User: The target is the phage tail assembly chaperone-like domain-containing protein from Pseudomonas oryzihabitans.

Target sequence: MRYAHFDPISRTILGWLDTEAFSYPELPPTEQLIEVSDTDWELRTGDCWYLHTGDLVTQAPAVDPLLELQGQMRVWRDNQLTTTDRLVTRHRDEVDLGKDTTLTSERYQELLIYRDALRNWPATTGFPKDEQPSPPSWLYN

Starting minibinder: SEEVVRELVALLRERGVSEEDIEFIAKKLEKIPAQFRANYEFPAPVGGRLYRFYKENGKWELEIR

Computed backbone of the complex, before any changes:
């Protein structure tokens, strides 16, 4: 059987295998292998190959600028939620222990409103092109 | 391991493979776990050649087509 081994992240072809011609100490996961037609096998030389929509191609797939921006904005949003998790946890612990809280009740509410805006932003009509939700002015100062 | 990649790169240089092809193949090798590298075919952009590494008597060898 003739296979191409592709990188699942970049979709580039890493190498070509023929299990009838050679022995392999171990094969990569079947999810990272695609069967190669006789035509593509004969043409496998000389170029950088990619797996695009189930097909082997030599033209790098176009990057959709909107999809790229969506990905970037989701990463930014997730980082904001992760960064502020500590403030939420700290406030809840302080309240439960009966301590004076580091955030006032008003600032804590502003933080929760900001976090809710972050969670809902990808579902809004303006995502990813519209301006990101604005953090409270005290959060990063 | 990175030591195996260095050994395979040295085989390519010993056979007079261009630095452009060596760099192309090395990038592929770095992404393939060491246990899978034997008997892969690596096409490279210069000259339309196919490169295959294999073990014989415990040593890495190189076939060029």

Expert: All structures and outcomes here are computed predictions, not measurements, and real binding may differ.

User: With the starting binder as the template, what does Arg52→Val do?

Expert: Predicted affinity decreases sharply. Arg52, on the binder's second strand, rests against the target's Phe22, and with valine there the binder has no reliable placement. Arginine's long, flat-ended side chain can lie along an aromatic ring, which a short, branched valine probably cannot reach. The template stays as it is.

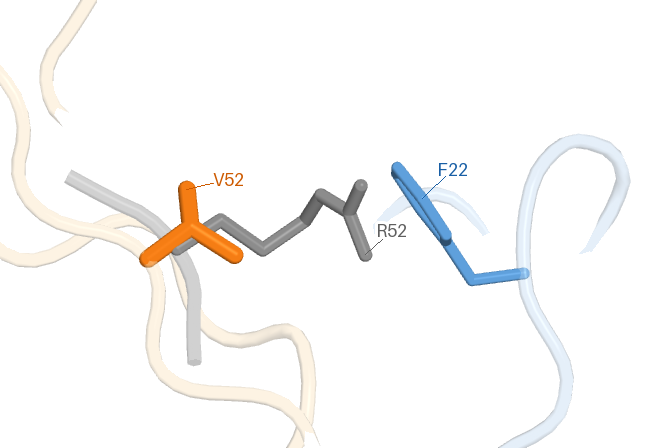
Arg52→Val beside target Phe22, with the old side chain in gray, the new one in orange and target residues in blue. Each close-up shows one of several predicted models, with close polar atoms joined by dashes; a bond that most other predictions lack is treated as absent in the text.

User: What about Gln35→Ile + Phe36→His + Glu41→Arg?

Expert: This mutant comes out far behind in the prediction, and its binding position is uncertain. In the template, the binder's loop residue Phe36 lies against target Glu26, Leu27 and Pro28, while Glu41, on its first strand, forms a salt bridge with target Arg44. Histidine offers less nonpolar surface, and arginine would put two positive charges together. Either could hurt, but the three swaps cannot be judged separately.

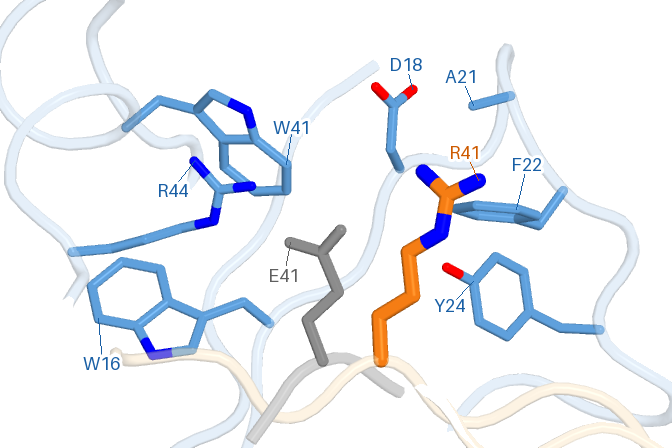
Glu41→Arg, with the mutant laid onto the template's pose, near target Trp16, Phe22 and Arg44.

User: How does Lys31→Asn + Tyr40→Trp fare?

Expert: It is strongly disfavored by the calculation, which finds no convincing complex. Lys31, on the binder's second helix, pairs with target Asp7 and touches Leu14. The binder's loop residue Tyr40 hydrogen-bonds to target His5 and sits against Gly15 and Leu17. Asparagine cannot supply the charge, and tryptophan is bulkier and lacks the hydroxyl, so both are plausible causes.

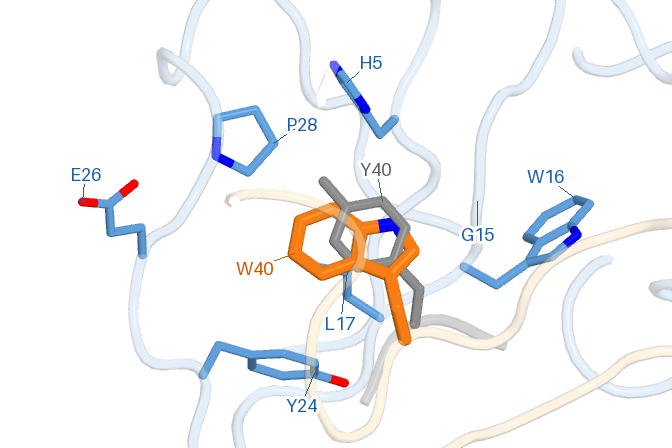
Tyr40→Trp among target His5, Gly15, Trp16 and Leu17.

User: And Lys31→His + Pro43→Thr + Pro45→Asn?

Expert: The combination is predicted to be very harmful, and no dependable pose emerges. Pro43, on the binder's first strand, nestles against target Trp16, Arg44 and Thr45, whereas its loop residue Pro45 only grazes target Gly46. Removing both prolines may loosen this stretch of backbone, and a mostly neutral histidine is a poor substitute for lysine opposite target Asp7.

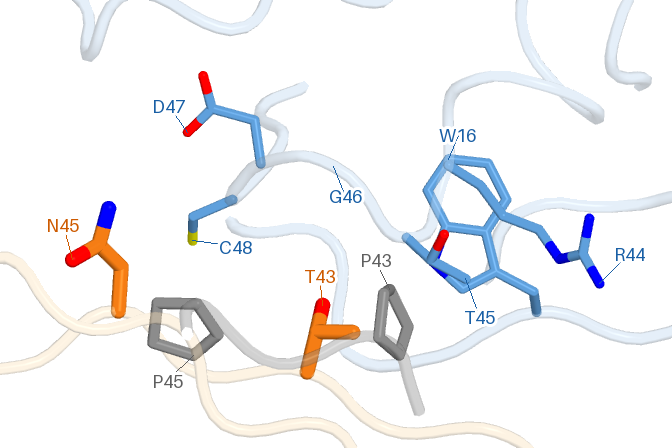
Pro43→Thr + Pro45→Asn near target Trp16 and the stretch from Arg44 to Cys48.

User: What happens with Pro43→Glu alone?

Expert: It is predicted to be harmless, with no clear gain, so the template keeps proline. Glutamate still touches target Thr45, but now hydrogen-bonds to Trp16 and reaches Trp49, contacting it and bonding to its backbone. The binder's Phe42 also meets target Leu14. These contacts seem to compensate for those of the proline ring.

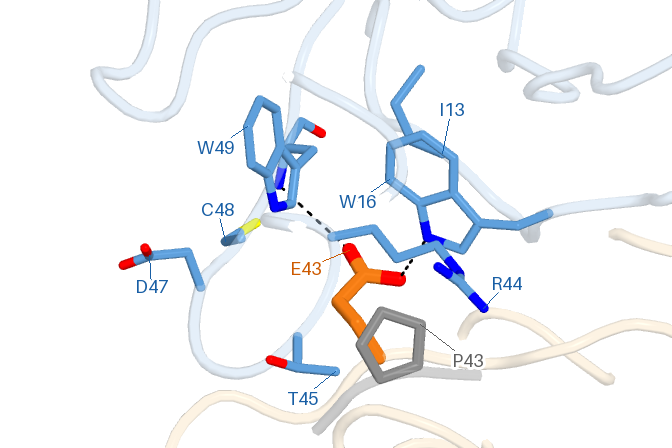
Pro43→Glu with target Trp16, Arg44, Thr45 and Trp49.

User: What does Lys28→Ile + Asn39→Ile + Glu41→Phe do?

Expert: Predicted affinity decreases greatly, and the binder cannot be placed with confidence. In the template, Lys28 on the second helix hydrogen-bonds to the backbone of target Ile13, loop residue Asn39 to that of target Ser23, and Glu41 pairs with target Arg44. Nonpolar side chains can make none of these bonds, which probably outweighs any added hydrophobic contact.

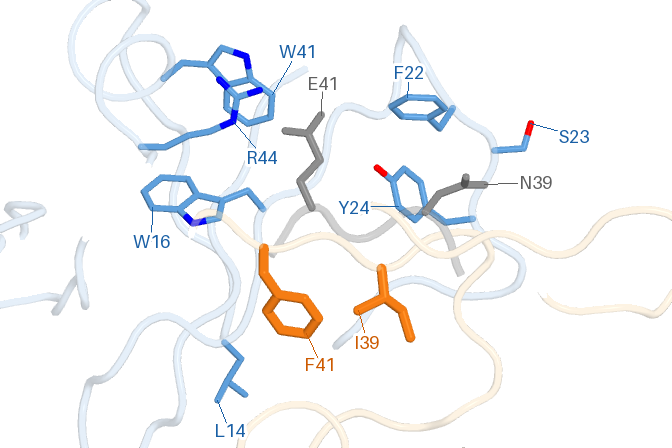
Glu41→Phe + Asn39→Ile, laid onto the template's pose, near target Trp16, Phe22, Ser23, Tyr24 and Arg44.

User: How about Gln35→Arg + Val46→Pro?

Expert: This mutant comes out ahead in the prediction and becomes the template. The contacts do not explain why: binder position 35 only brushes target Glu26 before and after, and position 46 has no lasting contact. Arginine may be attracted to that glutamate, and proline may stiffen its loop, but neither swap can be credited alone.

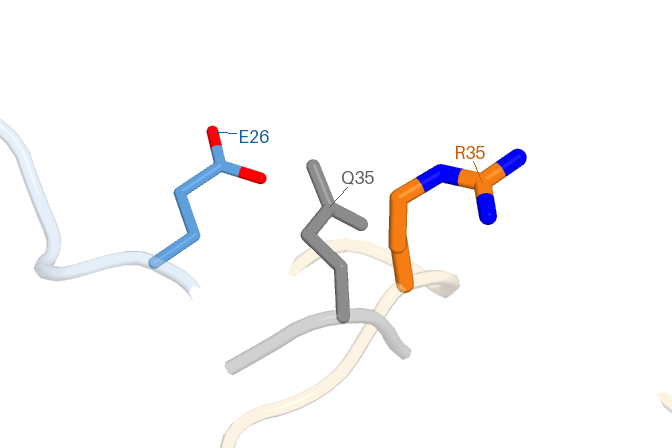
Gln35→Arg beside target Glu26.

User: What is the result of Phe24→Glu + Leu50→Asp + Arg52→Leu?

Expert: The calculation heavily disfavors it and leaves the pose unresolved. The binder's Phe24, on the second helix, touches target Cys48, and its Leu50, on the second strand, lies against target Arg44 and Thr45. Both become acids, which are costly to shield from water. Shortening binder Arg52 may also sacrifice its contact with target Phe22.

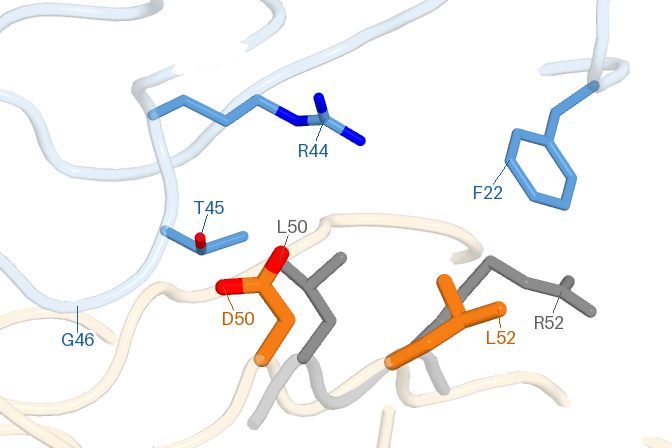
Leu50→Asp + Arg52→Leu with target Phe22, Arg44, Thr45 and Gly46.

User: And Lys28→Arg?

Expert: Predicted affinity increases, and the swap joins the template. Like lysine, arginine hydrogen-bonds to the backbone of target Ile13 and leans on Leu14, but it also bonds to the Leu14 backbone. Its broad tip has several hydrogen-bond donors, which may help it bridge neighboring carbonyls. Elsewhere, binder Arg35 settles against target Glu26, and binder Tyr40 gains a bond to the backbone of target Gly15.

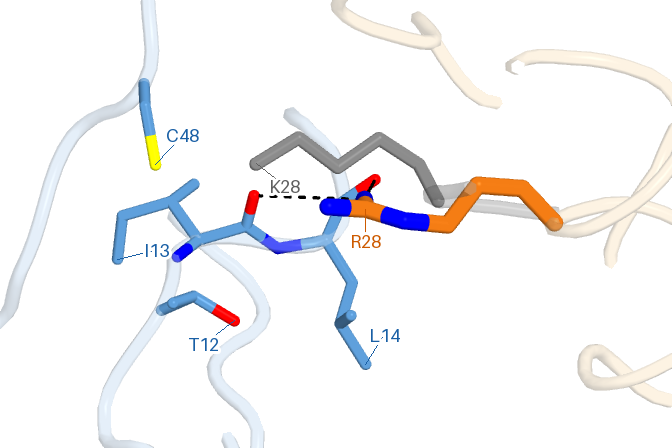
Lys28→Arg near target Thr12, Ile13, Leu14 and Cys48.

User: What about Arg28→Ile + Glu41→Arg + Leu50→Ala?

Expert: In the prediction it falls far behind, without a trustworthy pose. Isoleucine cannot make the bonds from binder position 28 to the target backbone, and arginine at 41 again opposes the charge of target Arg44. Alanine at 50 removes most of a side chain that covers target Arg44, Thr45 and Gly46. How much each contributes is unknown.

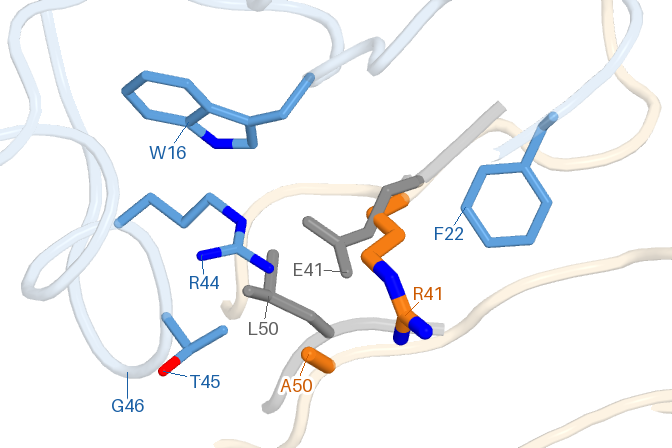
Glu41→Arg + Leu50→Ala near target Trp16, Arg44, Thr45 and Gly46.

User: How does Asn39→Gln + Arg49→Gln do?

Expert: These swaps are predicted to be very harmful, and the arrangement of the complex becomes doubtful. Binder Asn39 fits against target Phe22 and Tyr24, bonds to the Ser23 backbone, and uses its own backbone to bond to Tyr24. Glutamine has the same amide but is one carbon longer, perhaps too long for that fit. The binder's loop residue Arg49 only skims target Gly46, though its loss may also matter.

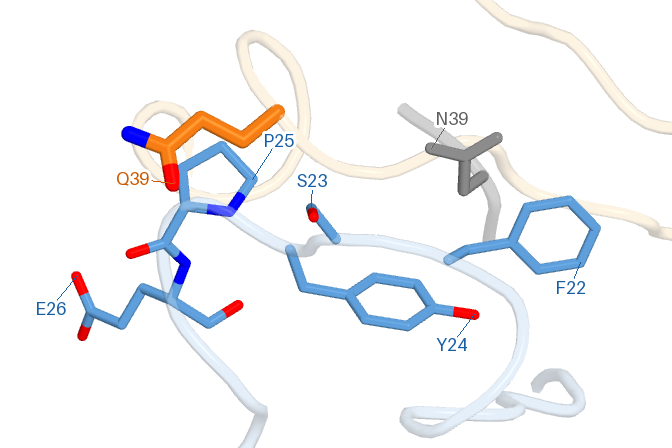
Asn39→Gln, laid onto the template's pose, beside target residues Phe22 to Glu26.

User: And Asn39→Leu + Arg65→Trp?

Expert: Predicted affinity decreases steeply. Leucine keeps the contacts with target Phe22 and Tyr24, including the backbone bond, but loses the bond to Ser23. On the binder's third strand, Trp65 removes a positive charge near target Arg44 yet makes no stable contact. Binder Arg28 and Tyr40 lose their bonds to the backbone of target Leu14 and Gly15, although binder Lys31 and Ile32 gain contacts. The missing asparagine amide is a likely cause, but it is not isolated here.

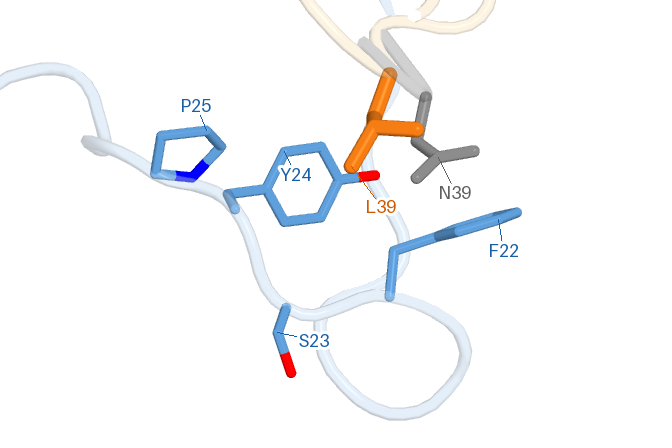
Asn39→Leu with target Phe22, Ser23, Tyr24 and Pro25.

User: What does Glu20→Arg + Ile25→Val + Tyr40→Gln do?

Expert: It is favored by the calculation, and all three swaps enter the template. Binder Gln40 keeps the hydrogen bond to target His5 and the contact with Leu17, but gives up Leu14 and Gly15. Positions 20 and 25, on the binder's second helix, make no consistent target contact. Among other shifts, binder Phe24 regains target Cys48 and binder Lys31 regains target Asp7 and Leu14, while binder Arg28 loses its bond to target Leu14. A slimmer residue at 40 may let the helix settle differently, though the other two swaps could be responsible.

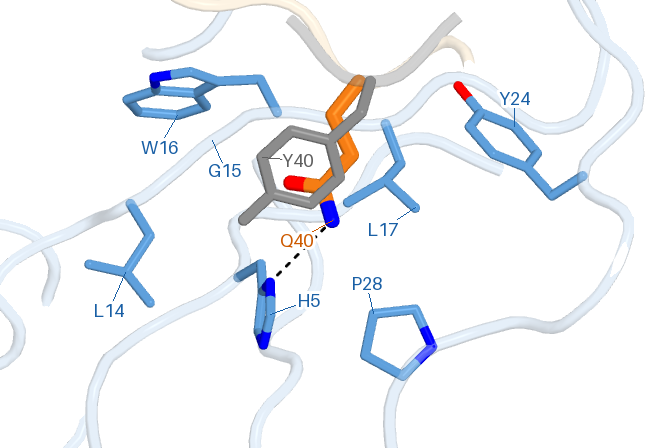
Tyr40→Gln among target His5, Leu14, Gly15 and Leu17.

User: How about Lys31→Arg + Pro45→Gly + Gly48→Pro?

Expert: This mutant comes out far behind in the prediction. Binder Arg31 still touches target Leu14 but loses the salt bridge to Asp7, despite keeping its charge. Binder Gly45 trades proline's contacts with target Asp47 and Cys48 for a backbone bond to Gly46, and binder Pro48 makes only glancing contact. Other hydrogen bonds appear, but binder Phe42 leaves target Leu14 and Gly15, and binder Pro43 leaves target Trp16. The new bonds apparently do not repay those losses.

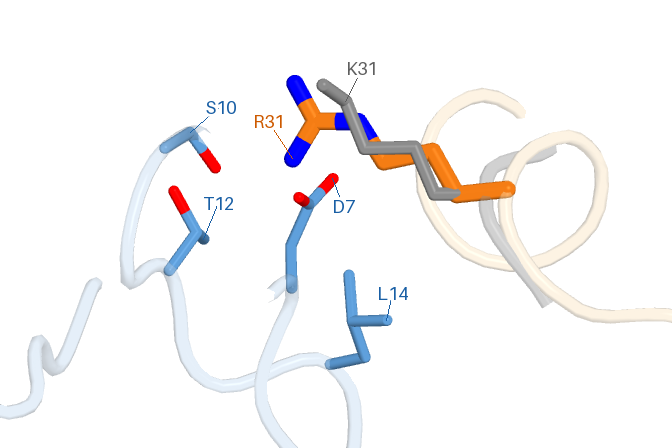
Lys31→Arg near target Asp7, Ser10, Thr12 and Leu14.

User: What happens with Arg52→Glu?

Expert: Predicted affinity decreases sharply, and no reliable pose remains. An acid replaces the arginine that lies against target Phe22. Since neutral valine also fares badly, negative charge cannot be the whole explanation. The position probably depends on arginine's reach, its positive charge, or both.

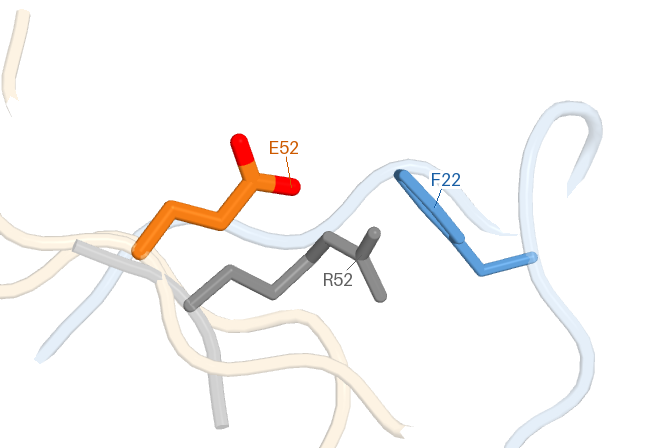
Arg52→Glu beside target Phe22.

User: And Gln40→Asp?

Expert: The swap is strongly disfavored by the calculation, and the binder's placement becomes uncertain. Glutamine bonds to target His5 and touches Leu17. Aspartate may be too short for that bond, and it brings a charge beside a nonpolar residue. With tyrosine and glutamine both accommodated, the site seems to suit a neutral polar group with enough reach.

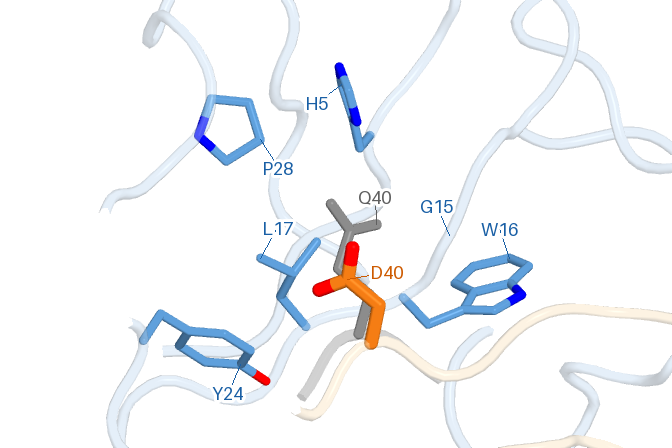
Gln40→Asp among target His5, Gly15, Trp16 and Leu17.

User: What about Lys59→Arg?

Expert: Predicted affinity is essentially unchanged, so the template keeps lysine. Neither residue at this position on the binder's third strand makes a lasting contact with the target. Binder Arg28 recovers a bond to the backbone of target Ile13, without evident benefit.

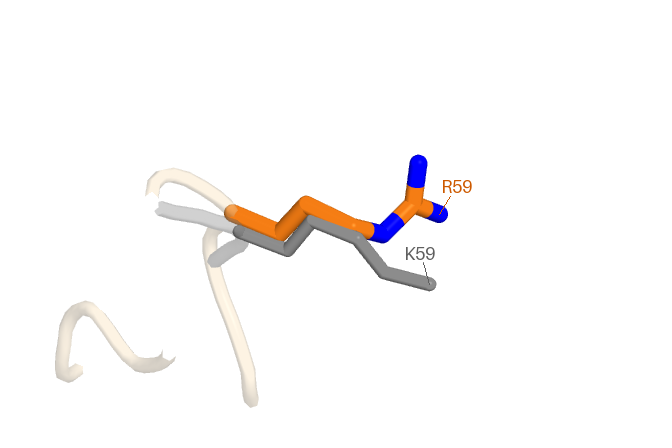
Lys59→Arg, with no target residue close enough to be drawn.

User: Which design is best overall?

Expert: The template carrying Glu20→Arg + Ile25→Val + Lys28→Arg + Gln35→Arg + Tyr40→Gln + Val46→Pro. It comes out far ahead of the starting binder in the prediction, with a confidently modelled interface.

Its sequence: SEEVVRELVALLRERGVSERDIEFVAKRLEKIPARFRANQEFPAPPGGRLYRFYKENGKWELEIR

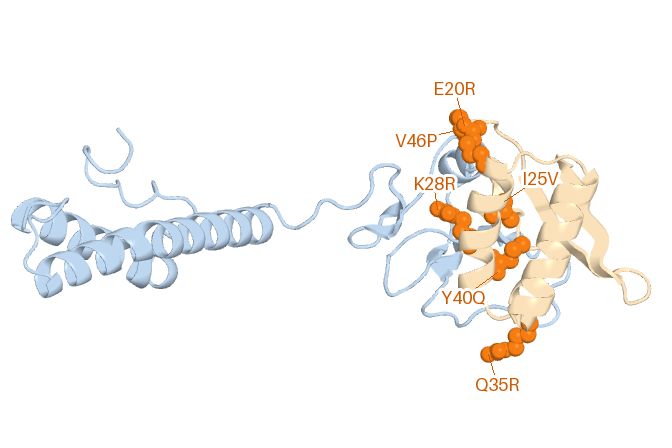
The whole final complex, with the target in pale blue, the binder in pale orange and side chains that differ from the start as orange spheres.

User: What does this target want from a binder?

Expert: The predictions favor closely fitted polar residues at binder positions 39 to 41. Asn39 bonds to the backbone of target Ser23 and lies against Phe22 and Tyr24. A neutral Gln40 reaches target His5. Glu41 pairs backbone to backbone with target Trp16 and forms a salt bridge with Arg44. Arginine at binder position 52, against target Phe22, has particularly direct support, since both single swaps there are predicted to be very harmful.

On the binder's second helix, the favored residues are arginine at 28 against target Leu14, though its hydrogen bonds vary between models, and lysine at 31 opposite target Asp7. In the following loop, Arg35 ends up in a salt bridge with target Glu26. Nonpolar binder residues fill out the interface: Phe24 and Pro45 at target Cys48, Ile32 and Phe42 at target Leu14, Phe36 along target Glu26 to Pro29, and Leu50 at target Thr45. Binder position 43 accepts proline or glutamate.

The predictions argue against valine or glutamate at binder position 52 and aspartate at 40. Less certainly, because those swaps come in groups, they also argue against replacing the binder's Asn39 or Lys31, putting a positive or aromatic residue at 41, or adding acids at 24 and 50.